Substitutions in a nanobody against the tRNA-binding domain of phenylalanine--tRNA ligase

The target, from the beta subunit of the Bdellovibrio bacteriovorus enzyme: AKDFNHVVIGHILEKDKHPNADKLSLCRVSTGEGVVHQIVCGAQNHKAGDRVIVALPGAVLPGNFAIKKSAVRGVDSAGMLCSLKELGLATESEGIAILPADAPVGKAYA

The starting nanobody: QVQLVESGGGLVQVGGSLRLSCVVSGSVRRVILEGWYRQAPGKRREMVADITNHGATDYAGSVKGRFTISRDNAKKTSYLQMNNVKPEDTGVYYCRLDSYEEYWGQGTQVTVSS

Predicted complex (target, then binder):
Amino acid sequence: AKDFNHVVIGHILEKDKHPNADKLSLCRVSTGEGVVHQIVCGAQNHKAGDRVIVALPGAVLPGNFAIKKSAVRGVDSAGMLCSLKELGLATESEGIAILPADAPVGKAYA
Amino acid sequence: QVQLVESGGGLVQVGGSLRLSCVVSGSVRRVILEGWYRQAPGKRREMVADITNHGATDYAGSVKGRFTISRDNAKKTSYLQMNNVKPEDTGVYYCRLDSYEEYWGQGTQVTVSS
Repeated sequence: AKDFNHVVIGHILEKDKHPNADKLSLCRVSTGEGVVHQIVCGAQNHKAGDRVIVALPGAVLPGNFAIKKSAVRGVDSAGMLCSLKELGLATESEGIAILPADAPVGKAYA
Repeated sequence: QVQLVESGGGLVQVGGSLRLSCVVSGSVRRVILEGWYRQAPGKRREMVADITNHGATDYAGSVKGRFTISRDNAKKTSYLQMNNVKPEDTGVYYCRLDSYEEYWGQGTQVTVSS
């Protein structure tokens, strides 16, 4: 990452409904090398198979926005699936950013 | 520090409408879900409506089609529009915000009169 630490390209392996909030999803997201993260997401525009932008714990996004592990409605979340707006790359966005299918999983997003 | 303040509660006639507001003050770092809950005397607090940080909404079956949750990001305010209210909608309404921590407002009373 040229501008962001701990922001990497991920691959959604599975997407399920959150057990305690029907409009949240529980995603299993690969960041390569056998590492898979559980991430709770409120967007509706993603599916299993998508390449996405993952802010892992330790990332600091625009506005001094530190990403850390949390529990959301009792389910652990180890990061955030980012929109372009959240990364400061757009003034508006619909849902999270979806990258081309050949985006290199695990590589820092720039 | 984060504070949630509800307003807009009060007395409303059966079949009427009421709009509740929840203003968030302070710096909230990662809102993933906002919602409205209610509690009638002697009953458990129940979910009424949720809205995600990307705008997806969900409603309790008892209010679907009558209530609408929305958000004004510029004002850091969420709204619950209550239409066609029924006696069973009487209760204390609380806003809730889920981020790295769970936050609740103090509650606002809604009373539906026949």

In the starting complex, the binder's CDR1 lay against target Phe65, Met80, Val72 and Leu24, its CDR2 covered Lys23 and Gly42 to Gln44, and its CDR3 ran along Ala66 to Ser70. Target Arg73 sat among binder Leu33, Tyr37, Asp50, Arg96 and Asp98. Numbering is sequential along each chain, not an antibody scheme. All structures and binding outcomes here were computed, and none was measured.

Each variant was made from, and compared with, the best design so far, called the parent. The first, H54Y in CDR2, was predicted to bind more tightly. Histidine had touched target Gly42, Ala43 and Gly95, and tyrosine also reached Glu94 and Ile96. The larger ring probably covered this patch more fully. This variant became the parent.

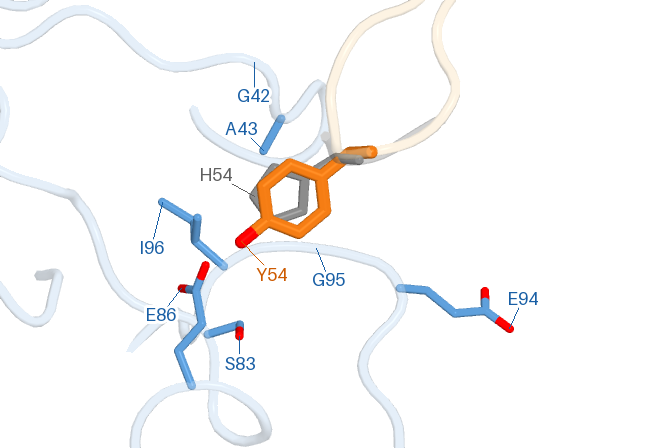
H54Y beside target Gly42, Ala43 and Glu94 to Ile96, with the old side chain gray, the new one orange and target residues blue. These views use one predicted model apiece and draw its polar contacts as dashes; only those that persist from model to model count as bonds in the text.

L33I with E34V, in CDR1, also gave tighter predicted binding, and both were kept. Isoleucine retained leucine's packing on target Leu24 and Arg73, while valine grazed Arg73 where glutamate had made no steady contact. Binder Ile32 lost touch with target Val40 and Cys41. These contacts did not explain the gain.

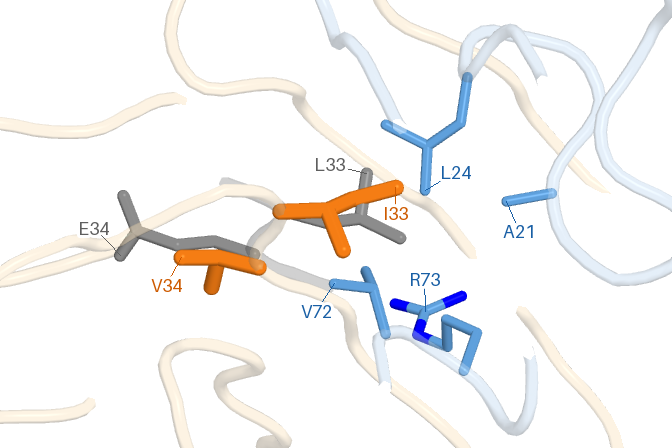
L33I and E34V with target Leu24, Val72 and Arg73.

A56Y with D58N, in CDR2, was predicted to bind much more weakly. Tyrosine added target Ala43 to alanine's contacts with Lys23 and Gln44. Asparagine replaced a like-charge approach to target Asp22 with a hydrogen bond, but stopped packing on Lys23. Losing an acid beside that lysine may have mattered, though the contacts mostly looked favorable.

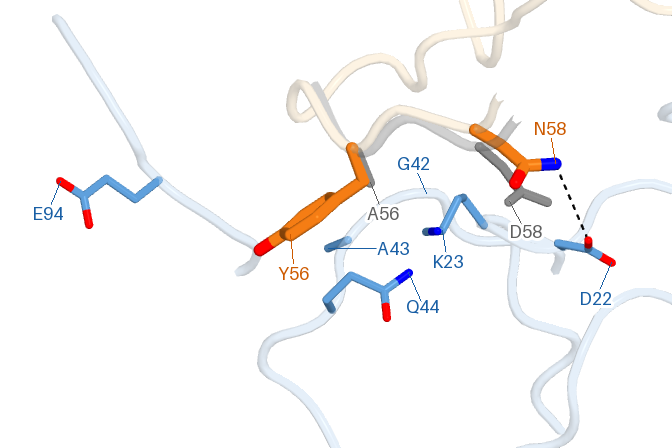
A56Y and D58N with target Asp22, Lys23, Ala43 and Gln44.

Predicted binding fell sharply with I33V and A56L, and no reliable complex emerged. Valine shortened the side chain facing target Leu24 and Arg73, and leucine added bulk against Lys23 and Gln44. Both enlargements of binder Ala56 had fared badly, hinting at limited room, but neither came alone.

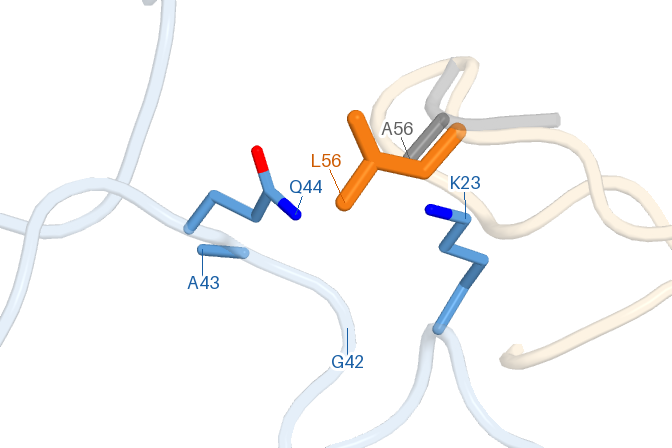
A56L with target Lys23, Gly42, Ala43 and Gln44.

I33V paired with T52V was predicted to bind more weakly. Binder Val33 kept target Arg73 but lost Leu24, which binder Ile32 now touched. In CDR2, Val52 packed as threonine had but lacked the hydroxyl to hydrogen-bond with the backbone of target Gly42. Either loss could have been responsible.

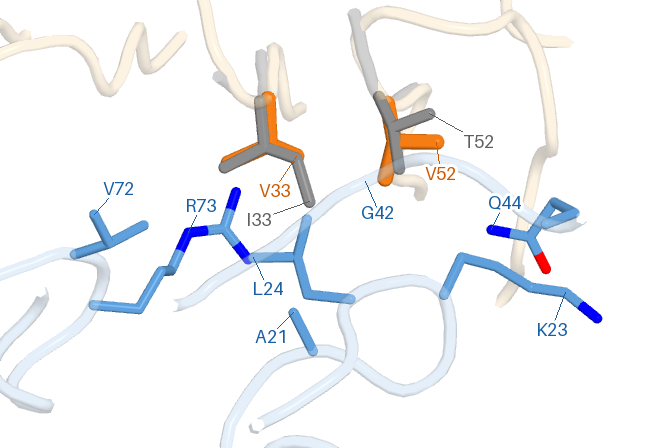
T52V and I33V with target Lys23, Leu24, Gly42 and Arg73.

D50W with Y54K, in CDR2, gave far weaker predicted binding and no dependable structure. The pair removed a salt bridge to target Arg73 and the ring lying across Gly42 and Gly95, so the cost could not be assigned to either.

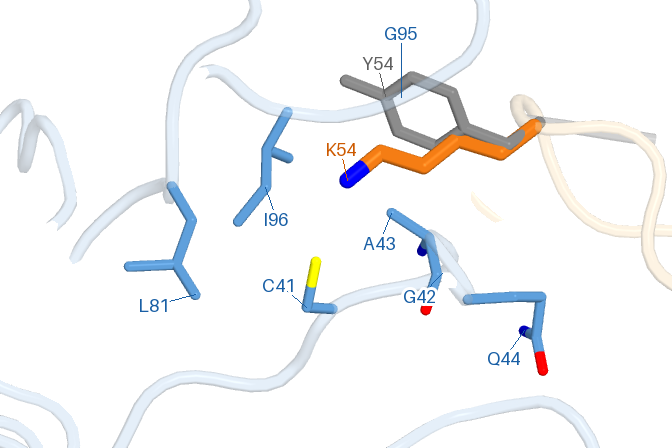
Y54K near target Gly42, Ala43, Gly95 and Ile96, with the variant laid onto the parent's pose.

R29K with I33L, in CDR1, was expected to bind more weakly. Lysine packed on target Phe65, as arginine had, and hydrogen-bonded to the Gly63 backbone. Leucine kept Leu24 and Arg73. The contacts offered no explanation, though the outcome was consistent with a preference for isoleucine at binder position 33.

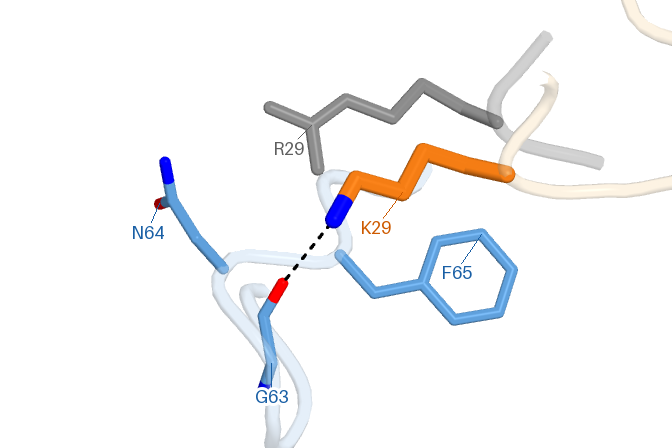
R29K with target Gly63, Asn64 and Phe65.

R29W alone was predicted to bind much more weakly, with no convincing placement on the target. Arginine had packed on target Phe65, and a broad, rigid indole perhaps could not fit where that flexible chain had.

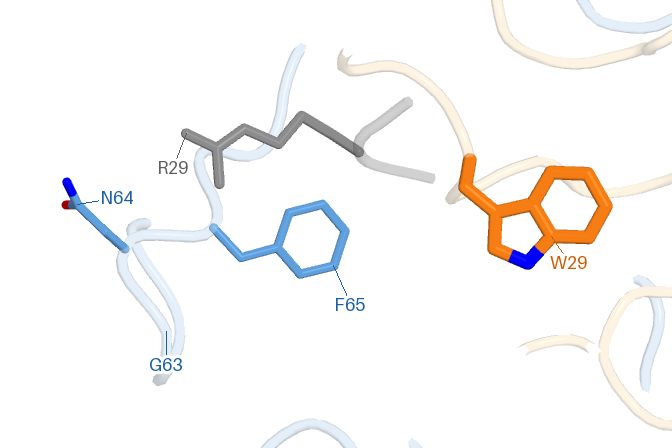
R29W near target Gly63 to Phe65, with the variant laid onto the parent's pose.

Combining G35L in CDR1 with Y100F in CDR3 caused a large drop in predicted binding and left the pose uncertain. Binder Gly35 had only brushed target Arg73, and leucine may have crowded that area. Binder Tyr100 had packed along target Phe65 to Ser70 and hydrogen-bonded to the backbone of Ala66 and Lys68, and phenylalanine lacked its hydroxyl.

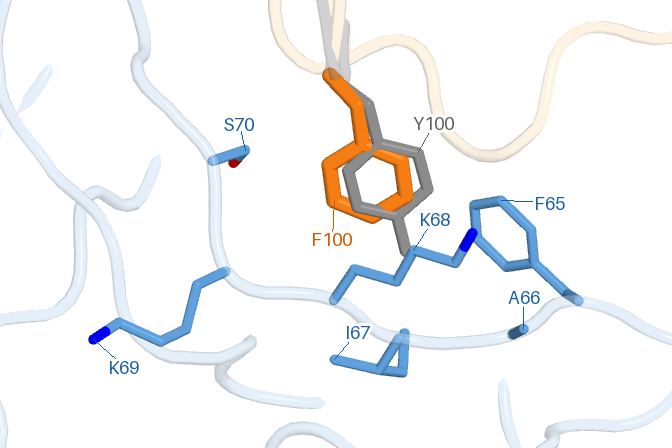
Y100F with target Phe65 to Ser70.

I33G with R96Y was likewise predicted to bind far more weakly, without a trustworthy complex. Glycine removed the packing on target Leu24 and Arg73, a plausible cost, while tyrosine replaced a CDR3 arginine that had lain against Arg73 despite their like charges.

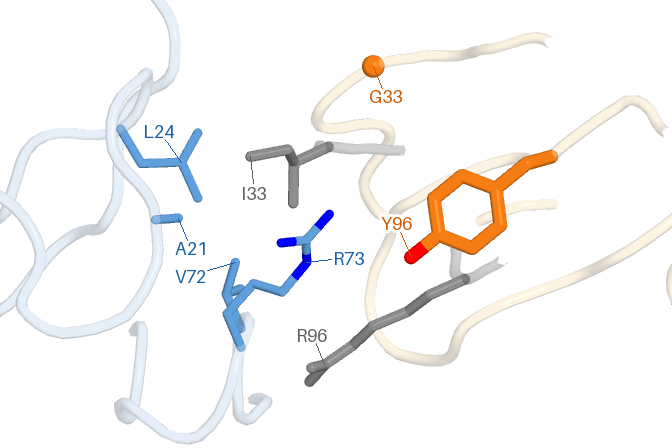
I33G and R96Y with target Leu24, Val72 and Arg73.

For D50W with D98M, the prediction was much weaker binding. Both aspartates had formed salt bridges with target Arg73. Without them the nanobody was modelled elsewhere, with Trp50 on target Pro100, Asp102 and Ala103, and Met98 on Leu99 and Pro100. The acids probably helped hold the original pose.

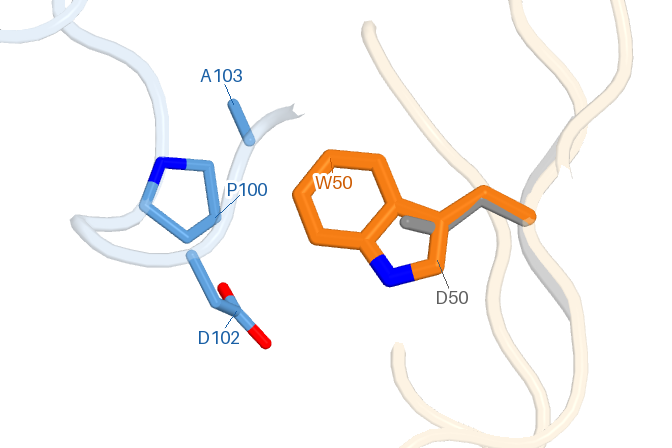
D50W with target Pro100, Asp102 and Ala103, with the old binder laid onto the new pose.

The single CDR1 substitution I32F greatly weakened predicted binding, and no pose could be trusted. Isoleucine had packed on target Val72, in a spot that may have been too tight for an aromatic ring.

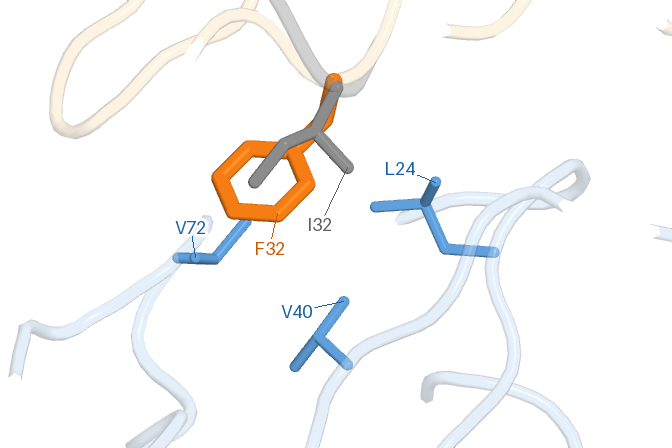
I32F with target Leu24, Val40 and Val72.

D50L with D98E was predicted to bind much more weakly and gave no reliable structure. Leucine could not form a salt bridge with target Arg73, and glutamate kept its charge but on a longer chain. Every variant lacking binder Asp50 had fared badly, though always with a second substitution.

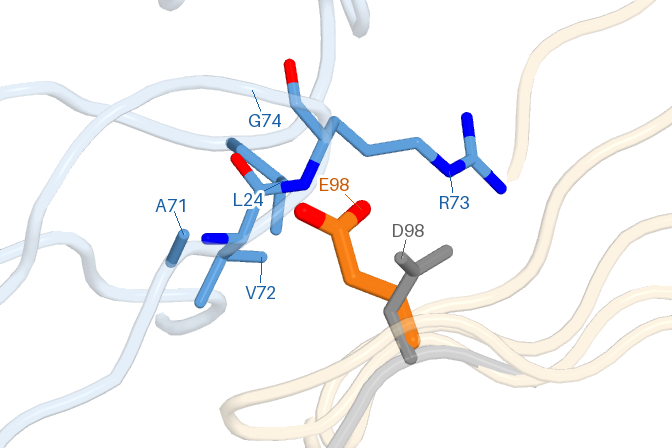
D98E near target Val72, Arg73 and Gly74, with the variant laid onto the parent's pose.

R96E left predicted binding about the same, and the parent stayed. Glutamate turned a like-charge contact with target Arg73 into a salt bridge. With binder Asp50 and Asp98 already there, another acid perhaps had little to add.

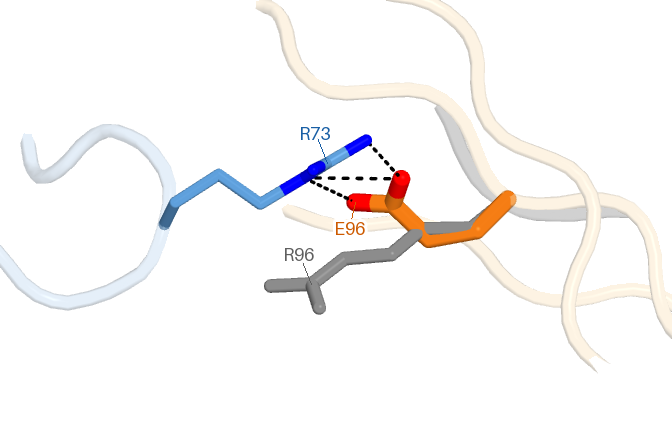
R96E with target Arg73.

R30T with V34I, in CDR1, gave far weaker predicted binding and an unresolved pose. Binder Arg30 had packed on target Phe65 and Met80 and hydrogen-bonded to the Gly79 backbone, while Val34 had barely reached Arg73. Threonine's branching or isoleucine's extra bulk may have disturbed the loop.

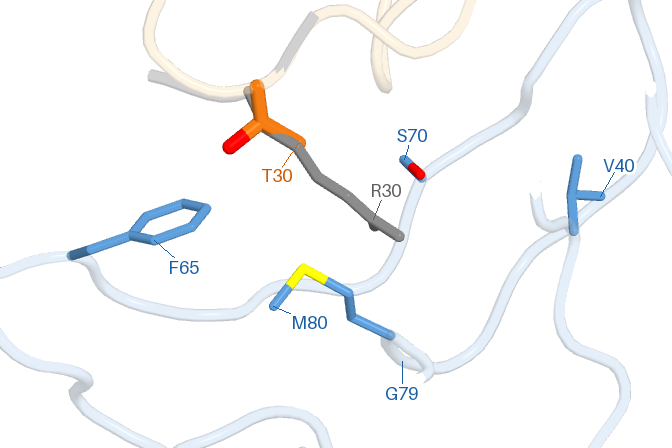
R30T near target Phe65, Gly79 and Met80, with the variant laid onto the parent's pose.

G35R with T52I was predicted to bind much more weakly, again with no credible complex. Arginine put bulk and positive charge near target Arg73, and isoleucine removed the hydroxyl that had bonded to Gly42. Both changes echoed earlier weakened variants, but neither was isolated.

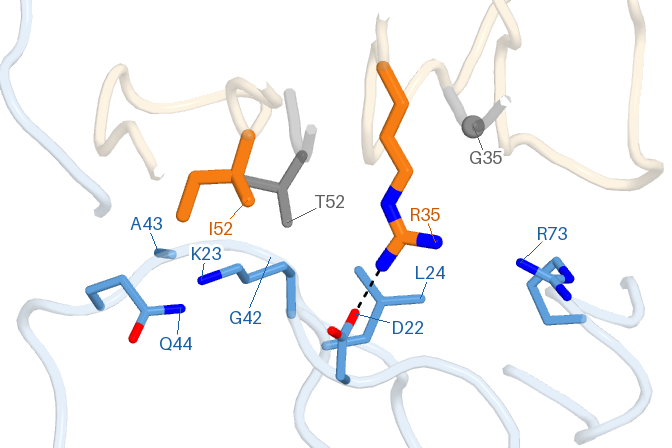
T52I and G35R with target Lys23, Leu24, Gly42 and Arg73.

R30N with E102S was predicted to bind more tightly and became the parent. Asparagine kept target Phe65 but gave up Met80 and Gly79, so those contacts appeared dispensable. Position 102, in the binder's CDR3, made no steady contact before or after. The source of the gain was unclear.

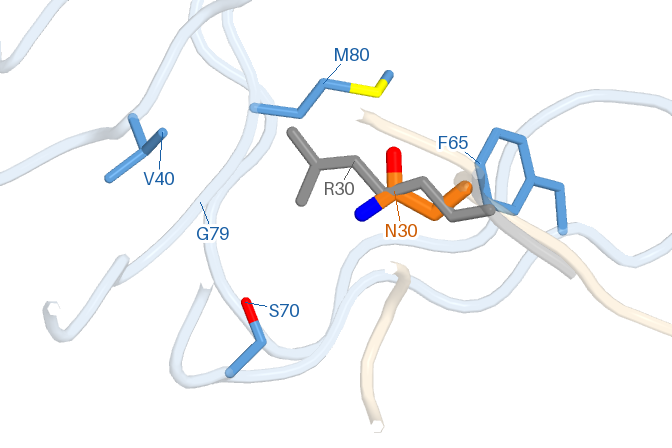
R30N with target Phe65, Gly79 and Met80.

G55D with Y100F tightened predicted binding, and both were carried forward. Position 55, in the binder's CDR2, had no steady contact either way. Phenylalanine lost the hydrogen bonds to target Ala66 and Lys68 but packed on Phe65 as well as Ile67, Lys68 and Ser70, while binder Thr52 lost Leu24. The hydroxyl thus seemed unnecessary, which cast suspicion on G35L in the earlier pairing, although the parents differed.

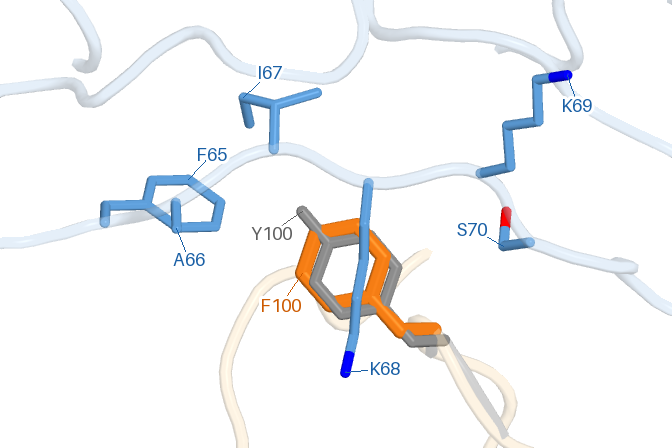
Y100F with target Phe65 to Ser70.

That variant was the best overall. It carried R30N, L33I, E34V, H54Y, G55D, Y100F and E102S, and was predicted to bind far more tightly than the start, with a confidently modelled interface.

Its sequence: QVQLVESGGGLVQVGGSLRLSCVVSGSVRNVIIVGWYRQAPGKRREMVADITNYDATDYAGSVKGRFTISRDNAKKTSYLQMNNVKPEDTGVYYCRLDSFESYWGQGTQVTVSS

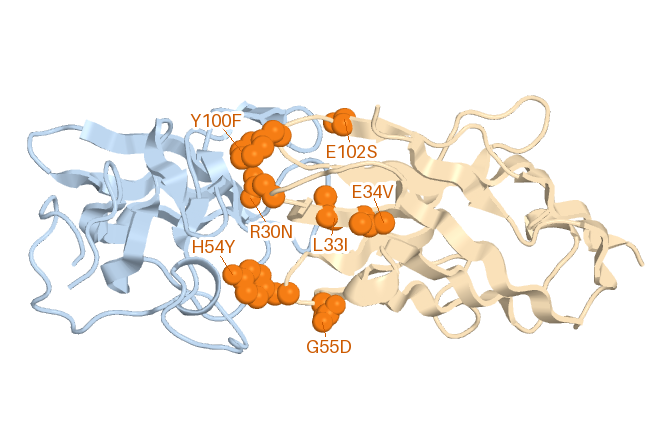
The final complex, with the target pale blue, the binder pale orange and side chains that differ from the start as orange spheres.

For this target, the predictions favored surrounding Arg73 with binder Asp50 and Asp98 for salt bridges, Tyr37 for a hydrogen bond, and Ile33 for packing that extended to target Leu24. They favored aromatic rings at binder positions 54, over target Gly42 and Gly95, and 100, along Phe65 to Ser70. Binder Thr52 supplied a hydroxyl to the Gly42 backbone, Ile32 suited Val72, and Arg29 and Asn30 covered Phe65. The clearest things to avoid were tryptophan at binder position 29 and phenylalanine at 32. On the evidence of paired substitutions only, the predictions also disfavored losing Asp50 or the Thr52 hydroxyl, shrinking Ile33, and enlarging Gly35 or Ala56.